# Editing a nanobody against a VOC family protein

The target is a VOC family protein from Actinomycetota; the sequence used may be one domain of it. The binding site consists mostly of loops, with parts of a helix and strands alongside.

Target sequence: MVSFIKSVTFDCREPLRVAAFWAEALGSNVDEDSTPNRAWVEAAGWGGPSLWFIRVPEGKVAKNRQHFDLRPTSNAAEEVRRLVALGARVIQEGGGLVVMADPEGNEFCVE

Starting nanobody: QVQLVEYGGGSVQAGGYLRLSCVASGSNFRKYIFGWYRQAPGKERELVASINSGGRPQYADSVKGRFTISRDNAKNTVYLQMNSLKPEDTAVYYCAARPVFDYIKVYWGQGTQVTVSS

Computed backbone of the complex, before any changes:
Amino acid sequence: MVSFIKSVTFDCREPLRVAAFWAEALGSNVDEDSTPNRAWVEAAGWGGPSLWFIRVPEGKVAKNRQHFDLRPTSNAAEEVRRLVALGARVIQEGGGLVVMADPEGNEFCVE
Amino acid sequence: QVQLVEYGGGSVQAGGYLRLSCVASGSNFRKYIFGWYRQAPGKERELVASINSGGRPQYADSVKGRFTISRDNAKNTVYLQMNSLKPEDTAVYYCAARPVFDYIKVYWGQGTQVTVSS
Repeated sequence: MVSFIKSVTFDCREPLRVAAFWAEALGSNVDEDSTPNRAWVEAAGWGGPSLWFIRVPEGKVAKNRQHFDLRPTSNAAEEVRRLVALGARVIQEGGGLVVMADPEGNEFCVE
Repeated sequence: QVQLVEYGGGSVQAGGYLRLSCVASGSNFRKYIFGWYRQAPGKERELVASINSGGRPQYADSVKGRFTISRDNAKNTVYLQMNSLKPEDTAVYYCAARPVFDYIKVYWGQGTQVTVSS
């Protein structure tokens, strides 16, 4: 038996805002016990991690060295538009994927 | 910790339908992801459907379009509507729950038999 990823933690300036984005993006919920200093997105499915968002004073200063790859269950272009409407932005397109950023600039891919 | 009791199993003819329910007690229902597993004789237990705390379902390919999972937070109950039943759906069906923050822990019901005759 090996370990598994129980949760993924983001340092952020506005935990509730970033958590709201990821909850909607993944079809989950911001946990009701969340506060402006600490927020959670509950696990979106039977397997896989929850997300934790912790307020820190420093901002993002460089490209992240880790990112999620999201796989839409339907049309990728429609998913990109949905994520933009939720507060993401497109950074780069090409090669069968779209690089995006969440509301605090955390990069992720849609493929 | 959550306690789970299944209801609604039985025998039906192929093409028929059944609705299973799973009543949860002893803990905060909204803090769980629920699933239905099934186990046929001589086979491994397999997940057939799950539903997260916000009501988003996921299905095994073998039951997509035929089974529907739902939850009623007011009644602390999870349902599995099984339509267009086939003999290969014959199994003991188990309700299962995982906490939304600690998905390694799985709580199980005792199971209910579903038998589909050709």

All structures and binding outcomes here are computed by a structure prediction model, not measured. Numbering is sequential along each chain rather than by an antibody scheme. Target residues are labelled as such, and all others belong to the binder. Each candidate is built from and compared with the working design, the best so far, which stays unchanged unless edits are carried forward.

## 1. R30→H and G35→D

The predicted affinity of the R30→H, G35→D candidate comes out far behind that of the working design. In CDR1, R30 forms a salt bridge with target E32, and G35 grazes target W46. The candidate cannot be placed reliably. Histidine may lose the charge pairing, or aspartate may fit poorly beside the tryptophan ring.

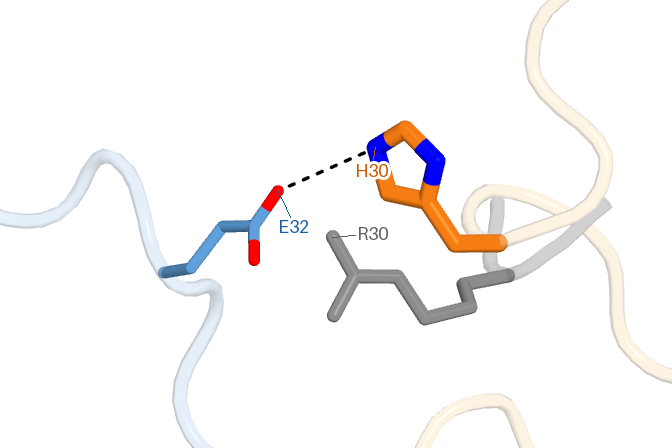
R30→H near target E32, with the old side chain gray, the new one orange and target residues blue. Only one of the repeated predictions is pictured each time, with dashes for its possible hydrogen bonds; a bond that most other predictions lack is treated as absent in the text.

## 2. S53→L

Should S53→L be made, recognition of the target is expected to deteriorate sharply. S53, in CDR2, hydrogen-bonds to target N29 and E42. With leucine, no dependable binding geometry emerges, plausibly because a hydrocarbon side chain cannot satisfy these polar partners.

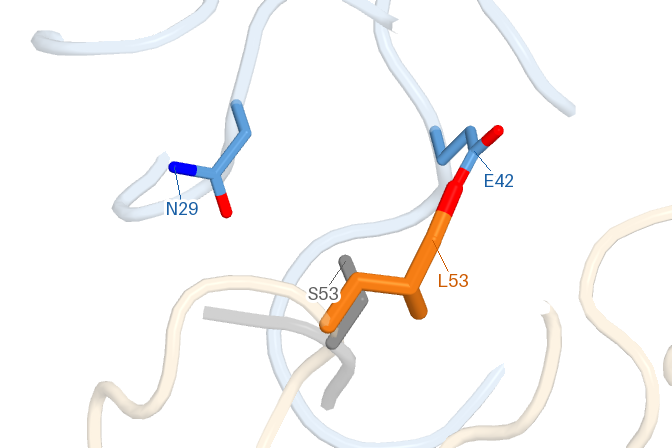
S53→L near target N29 and E42.

## 3. R98→Y

Due to R98→Y, the modelled interaction is undermined. R98, in CDR3, lies against target W46 and hydrogen-bonds to its backbone. Tyrosine still touches W46 but bonds to the backbone of target G45 and G47 instead. Among other shifts, V100 loses its backbone bond with target A43, and N52 its bond to target G27. The new contacts apparently do not repay this rearrangement.

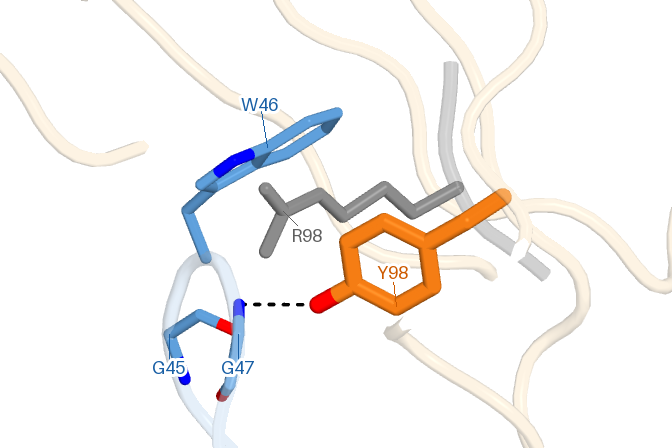
R98→Y beside target G45, W46 and G47.

## 4. G35→L and Q58→T

Of the working design and the G35→L, Q58→T candidate, the better predicted binder is the working design. G35 and the CDR2 residue Q58 both skim target W46, and Q58 also brushes target G45. The candidate's placement is uncertain. Leucine could crowd the tryptophan, but this pair does not separate the effects.

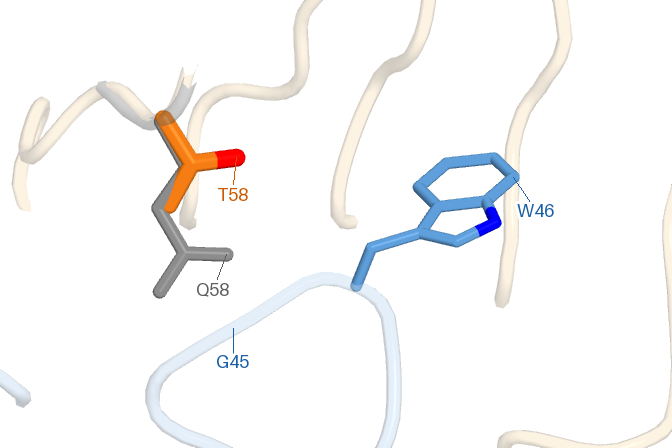
Q58→T near target G45 and W46, with the candidate laid onto the earlier pose.

## 5. K31→N

K31→N makes predicted binding much weaker. K31, in CDR1, forms salt bridges with target D31 and D33 and rests against target E32. Asparagine is shorter and neutral, and the model finds no reliable complex. This acidic stretch appears to need a positive partner.

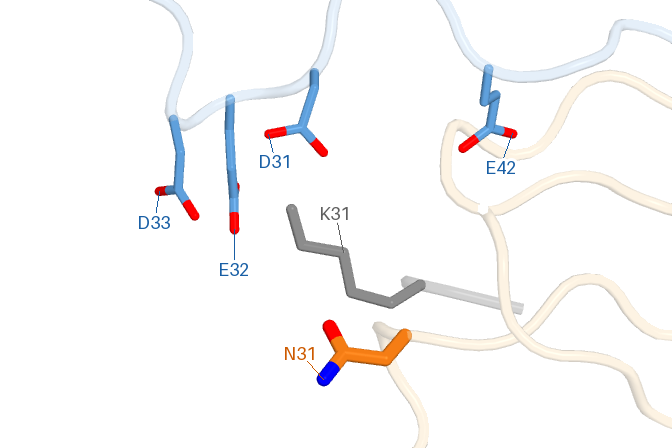
K31→N facing target D31, E32, D33 and E42.

## 6. G35→I and V100→T

Benchmarked against the working design, the G35→I, V100→T candidate ranks far lower for predicted binding. V100, in CDR3, sits against target E42 and shares a backbone hydrogen bond with target A43. Threonine has a similar shape but adds polarity, while isoleucine adds bulk near target W46. Either could explain why no convincing pose remains.

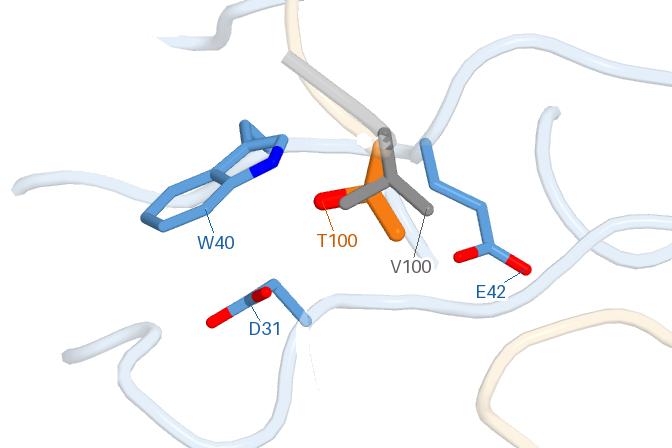
V100→T near target D31, W40 and E42.

## 7. R56→I

The predicted affinity of the R56→I candidate comes out about even with that of the working design. R56, in CDR2, bonds to the backbone of target L26 and touches target G27. Isoleucine lies against target S28 and N29 instead, while N52 trades its backbone bonds to target G27 and A44 for contacts with target N29 and E42. Gains and losses seem to cancel, and the edit is not kept.

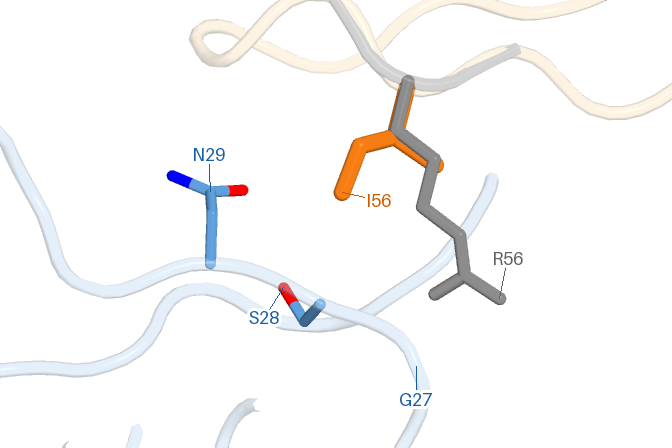
R56→I near target G27, S28 and N29, with the old binder laid onto the new pose.

## 8. N28→R and N52→R

Should N28→R and N52→R be made, recognition is expected to deteriorate greatly. N28, in CDR1, only brushes target E32, whereas N52, in CDR2, bonds to the backbone of target G27 and A44. The candidate has no trustworthy pose. Arginine may be too long for the space N52 occupies, though neither edit is tested alone.

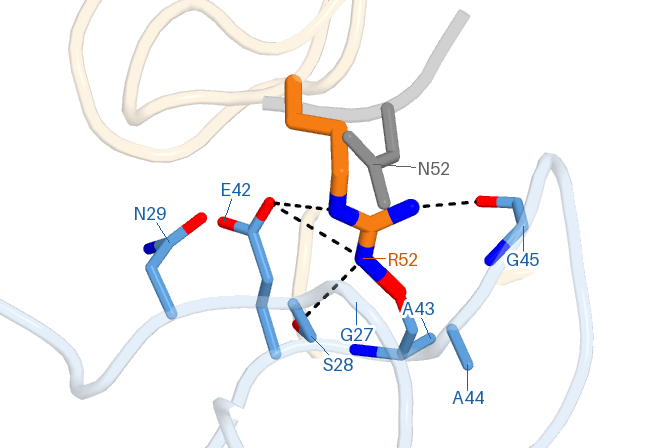
N52→R among target G27 to N29 and E42 to G45.

## 9. G54→F and R56→W

Due to G54→F and R56→W, the modelled interaction is severely undermined. G54, in CDR2, has only faint contact with target N29, and R56 bonds to the backbone of target L26. The model cannot settle on a complex, perhaps because two bulky aromatics fit poorly against this polar loop.

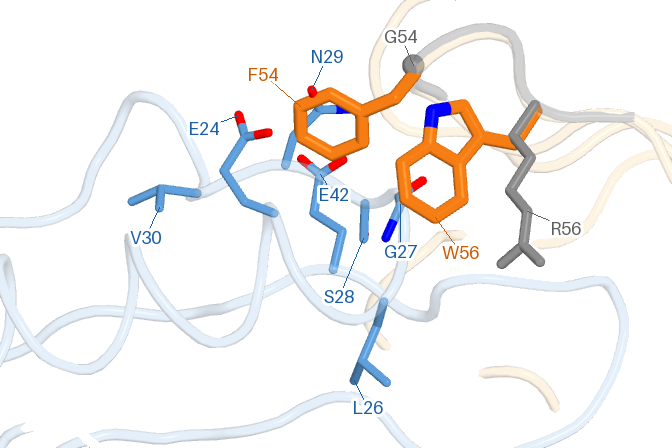
G54→F and R56→W near target E24 and L26 to V30, with the candidate laid onto the earlier pose.

## 10. S53→N and A97→G

Of the working design and the S53→N, A97→G candidate, the better predicted binder is by far the working design. No reliable pose is found. Asparagine is polar but may not reproduce serine's bonding geometry with target N29 and E42. Glycine could also loosen the base of CDR3, where A97 grazes target W46.

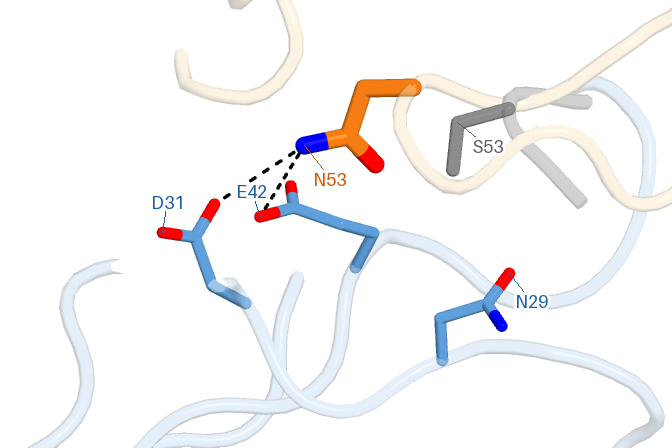
S53→N near target N29, D31 and E42.

## 11. Q58→N and Y103→H

Together, Q58→N and Y103→H make predicted binding weaker. Y103, in CDR3, spreads across target F4, I5, K6, G47 and G48. Histidine bonds to the backbone of target I5 and K6 and touches target P49, but leaves F4 and the glycines. N58 has no steady target contact, and N52 shifts from target G27 and A44 to E42. Reduced coverage of the glycine-rich loop may contribute.

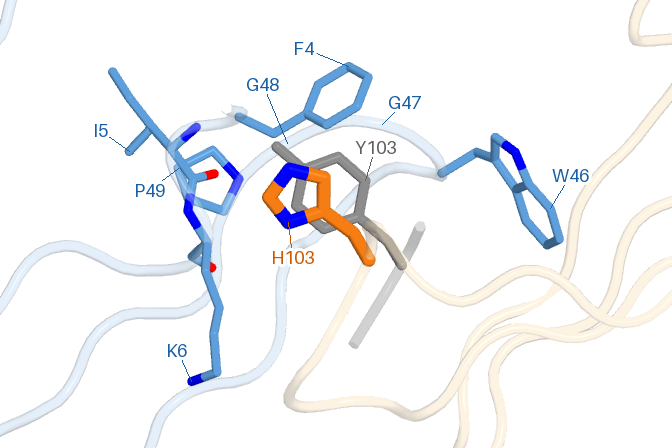
Y103→H near target F4 to K6 and W46 to P49.

## 12. Q58→E and Y103→Q

Benchmarked against the working design, the Q58→E, Y103→Q candidate ranks higher for predicted binding. E58 skims target G45 and W46 as glutamine did. Q103 gives up tyrosine's bond to the backbone of target I5 and nestles against target F4, A43 and G48, while F101 gains contact with target V41. A slimmer, flexible residue may let CDR3 seat better, although the credit cannot be divided. Both edits are carried forward.

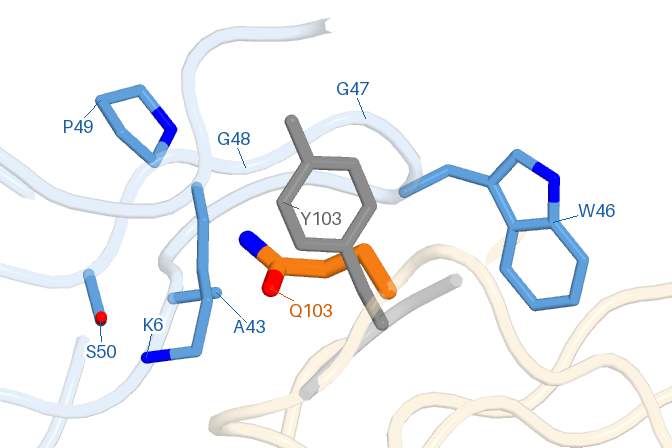
Y103→Q near target K6, A43 and W46 to S50.

## 13. G54→E and R56→P

The predicted affinity of the G54→E, R56→P candidate comes out far behind that of the working design. Its placement is unreliable. Glutamate brings negative charge to a position near target G27 and N29, on an already acidic surface. Proline cannot make arginine's bond to the backbone of target L26 and may distort CDR2.

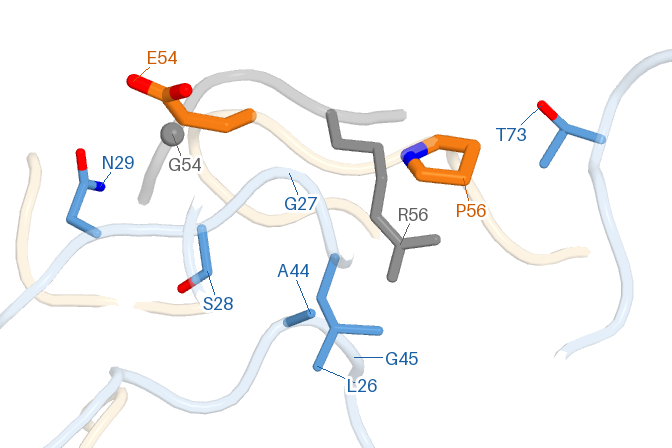
G54→E and R56→P near target L26 to N29, A44 and G45.

## 14. S53→F and R56→L

Should S53→F and R56→L be made, recognition is expected to deteriorate. F53 merely grazes target N29, losing serine's bonds to it and to target E42. L56 touches target G27 but drops the bond to target L26. New contacts from R30 to target E42 and from E58 to target W46 do not compensate. Since isoleucine was tolerated at 56, position 53 is the likelier cause.

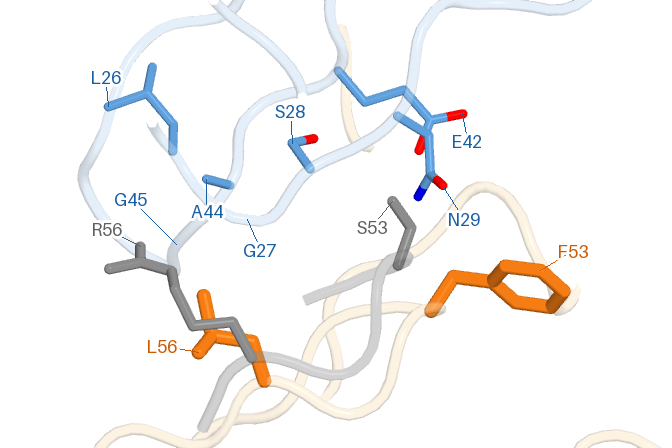
S53→F and R56→L near target L26 to N29 and E42.

## 15. G54→R

Due to G54→R, the modelled interaction is reinforced. Glycine only brushes target G27 and N29. Arginine extends along target G27, S28 and N29, bonds to the S28 backbone and forms a salt bridge with target E24 in the helix. Its length and charge appear to recruit an unused acidic partner without costing other contacts. The edit is carried forward.

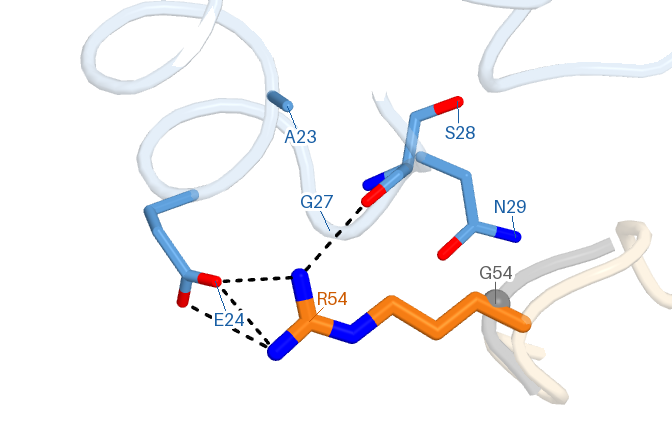
G54→R near target A23, E24 and G27 to N29.

## 16. S53→Q and A96→Y

Of the working design and the S53→Q, A96→Y candidate, the working design is predicted to bind much better. The candidate yields no credible pose. Glutamine may overreach serine's partners, target N29 and E42, and tyrosine may crowd target W46, which rests against A96 in CDR3.

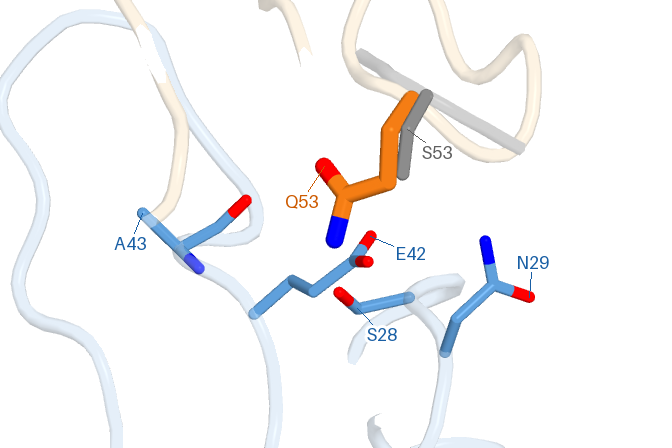
S53→Q near target S28, N29, E42 and A43, with the candidate laid onto the earlier pose.

## 17. G35→L

G35→L alone makes predicted binding much weaker. Glycine only just meets target W46, and leucine leaves the complex without a dependable pose. Every candidate with a side chain here fares poorly, which suggests that glycine's value is the room it leaves for the tryptophan.

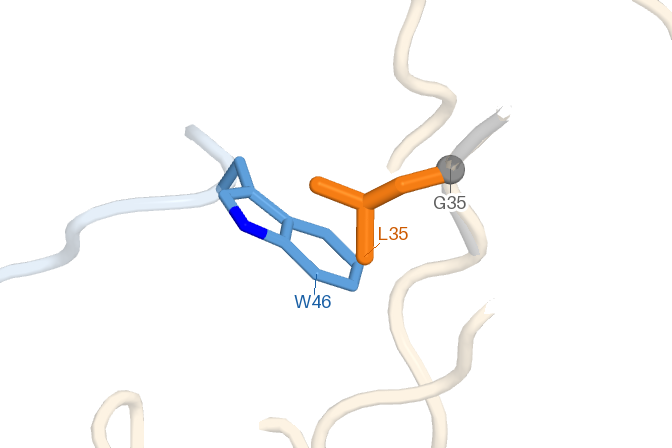
G35→L beside target W46, with the candidate laid onto the earlier pose.

## 18. I33→V and V106→T

Benchmarked against the working design, the I33→V, V106→T candidate ranks higher for predicted binding. In CDR1, V33 keeps isoleucine's contact with target W46 but not with target A43. In CDR3, T106 settles against W46, which valine only grazed. Q103 gains bonds to the backbone of target G45 and G47, and D102 meets target K6. Meanwhile, R30 loses its salt bridge, and R98 and F101 lose hydrogen bonds. A closer fit around the tryptophan loop may outweigh these losses, but neither edit is isolated. Both are carried forward.

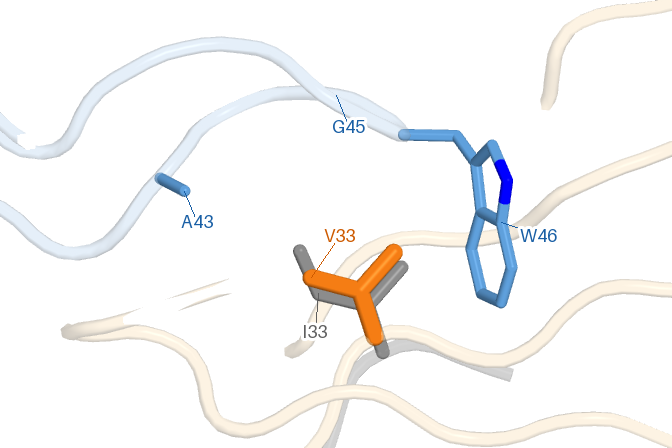
I33→V near target A43, G45 and W46.

## 19. R54→V and I104→M

The predicted affinity of the R54→V, I104→M candidate comes out behind that of the working design. V54 still touches target S28 and N29 but loses the salt bridge with target E24 and the bond to the S28 backbone. S53 also loses its bond to target N29. In CDR3, M104 rests against target F4 as isoleucine did, so removing arginine is the more probable cause.

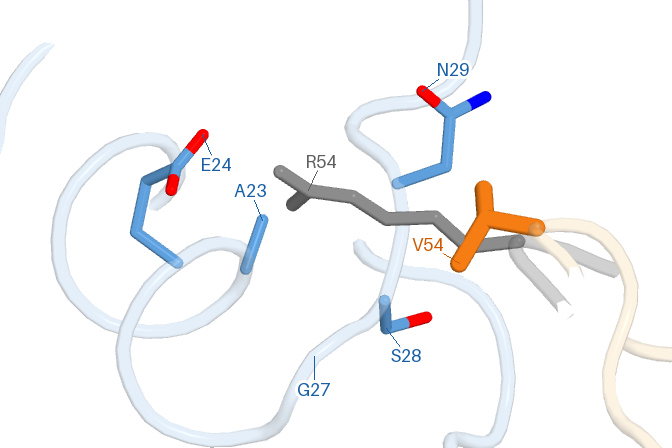
R54→V near target A23, E24 and G27 to N29.

## The final design

The best design is candidate 18, carrying I33→V, G54→R, Q58→E, Y103→Q and V106→T. It is predicted to bind far better than the starting nanobody, and its interface is modelled with confidence.

Final sequence: QVQLVEYGGGSVQAGGYLRLSCVASGSNFRKYVFGWYRQAPGKERELVASINSRGRPEYADSVKGRFTISRDNAKNTVYLQMNSLKPEDTAVYYCAARPVFDQIKTYWGQGTQVTVSS

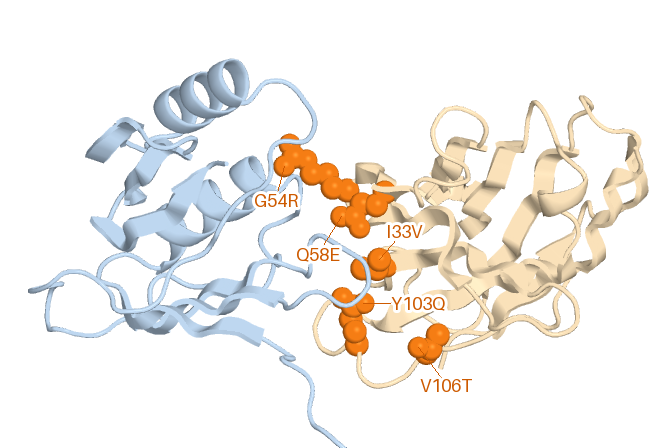
The final complex, with the target pale blue, the binder pale orange and side chains that differ from the start as orange spheres.

## What this target wants from a binder

The predictions favor a close-fitting pocket for target W46, lined by V33, framework residues Y37 and L47, S50, A96, R98 and T106, with G35 leaving space. They also favor long, positive side chains facing the target's acids: K31 against target D31, E32 and E42, and R54 against target E24.

In CDR2, small polar residues are preferred at 52 and 53, where asparagine bonds to the target backbone and serine to target N29 and E42. Position 56 tolerates isoleucine as well as arginine. In CDR3, the favored arrangement has V100 pairing with the backbone of target A43, aromatic F101 against target W40 and its neighbors, flexible Q103 bonding to the glycine-rich loop, and hydrophobic I104 against target F4.

The predictions argue against adding a side chain at 35, neutralizing K31, replacing S53 or placing tyrosine at 98. Bulk at 52 or 96, and aromatic, acidic or short hydrophobic residues at 54, also look unfavorable, though that evidence comes only from paired edits.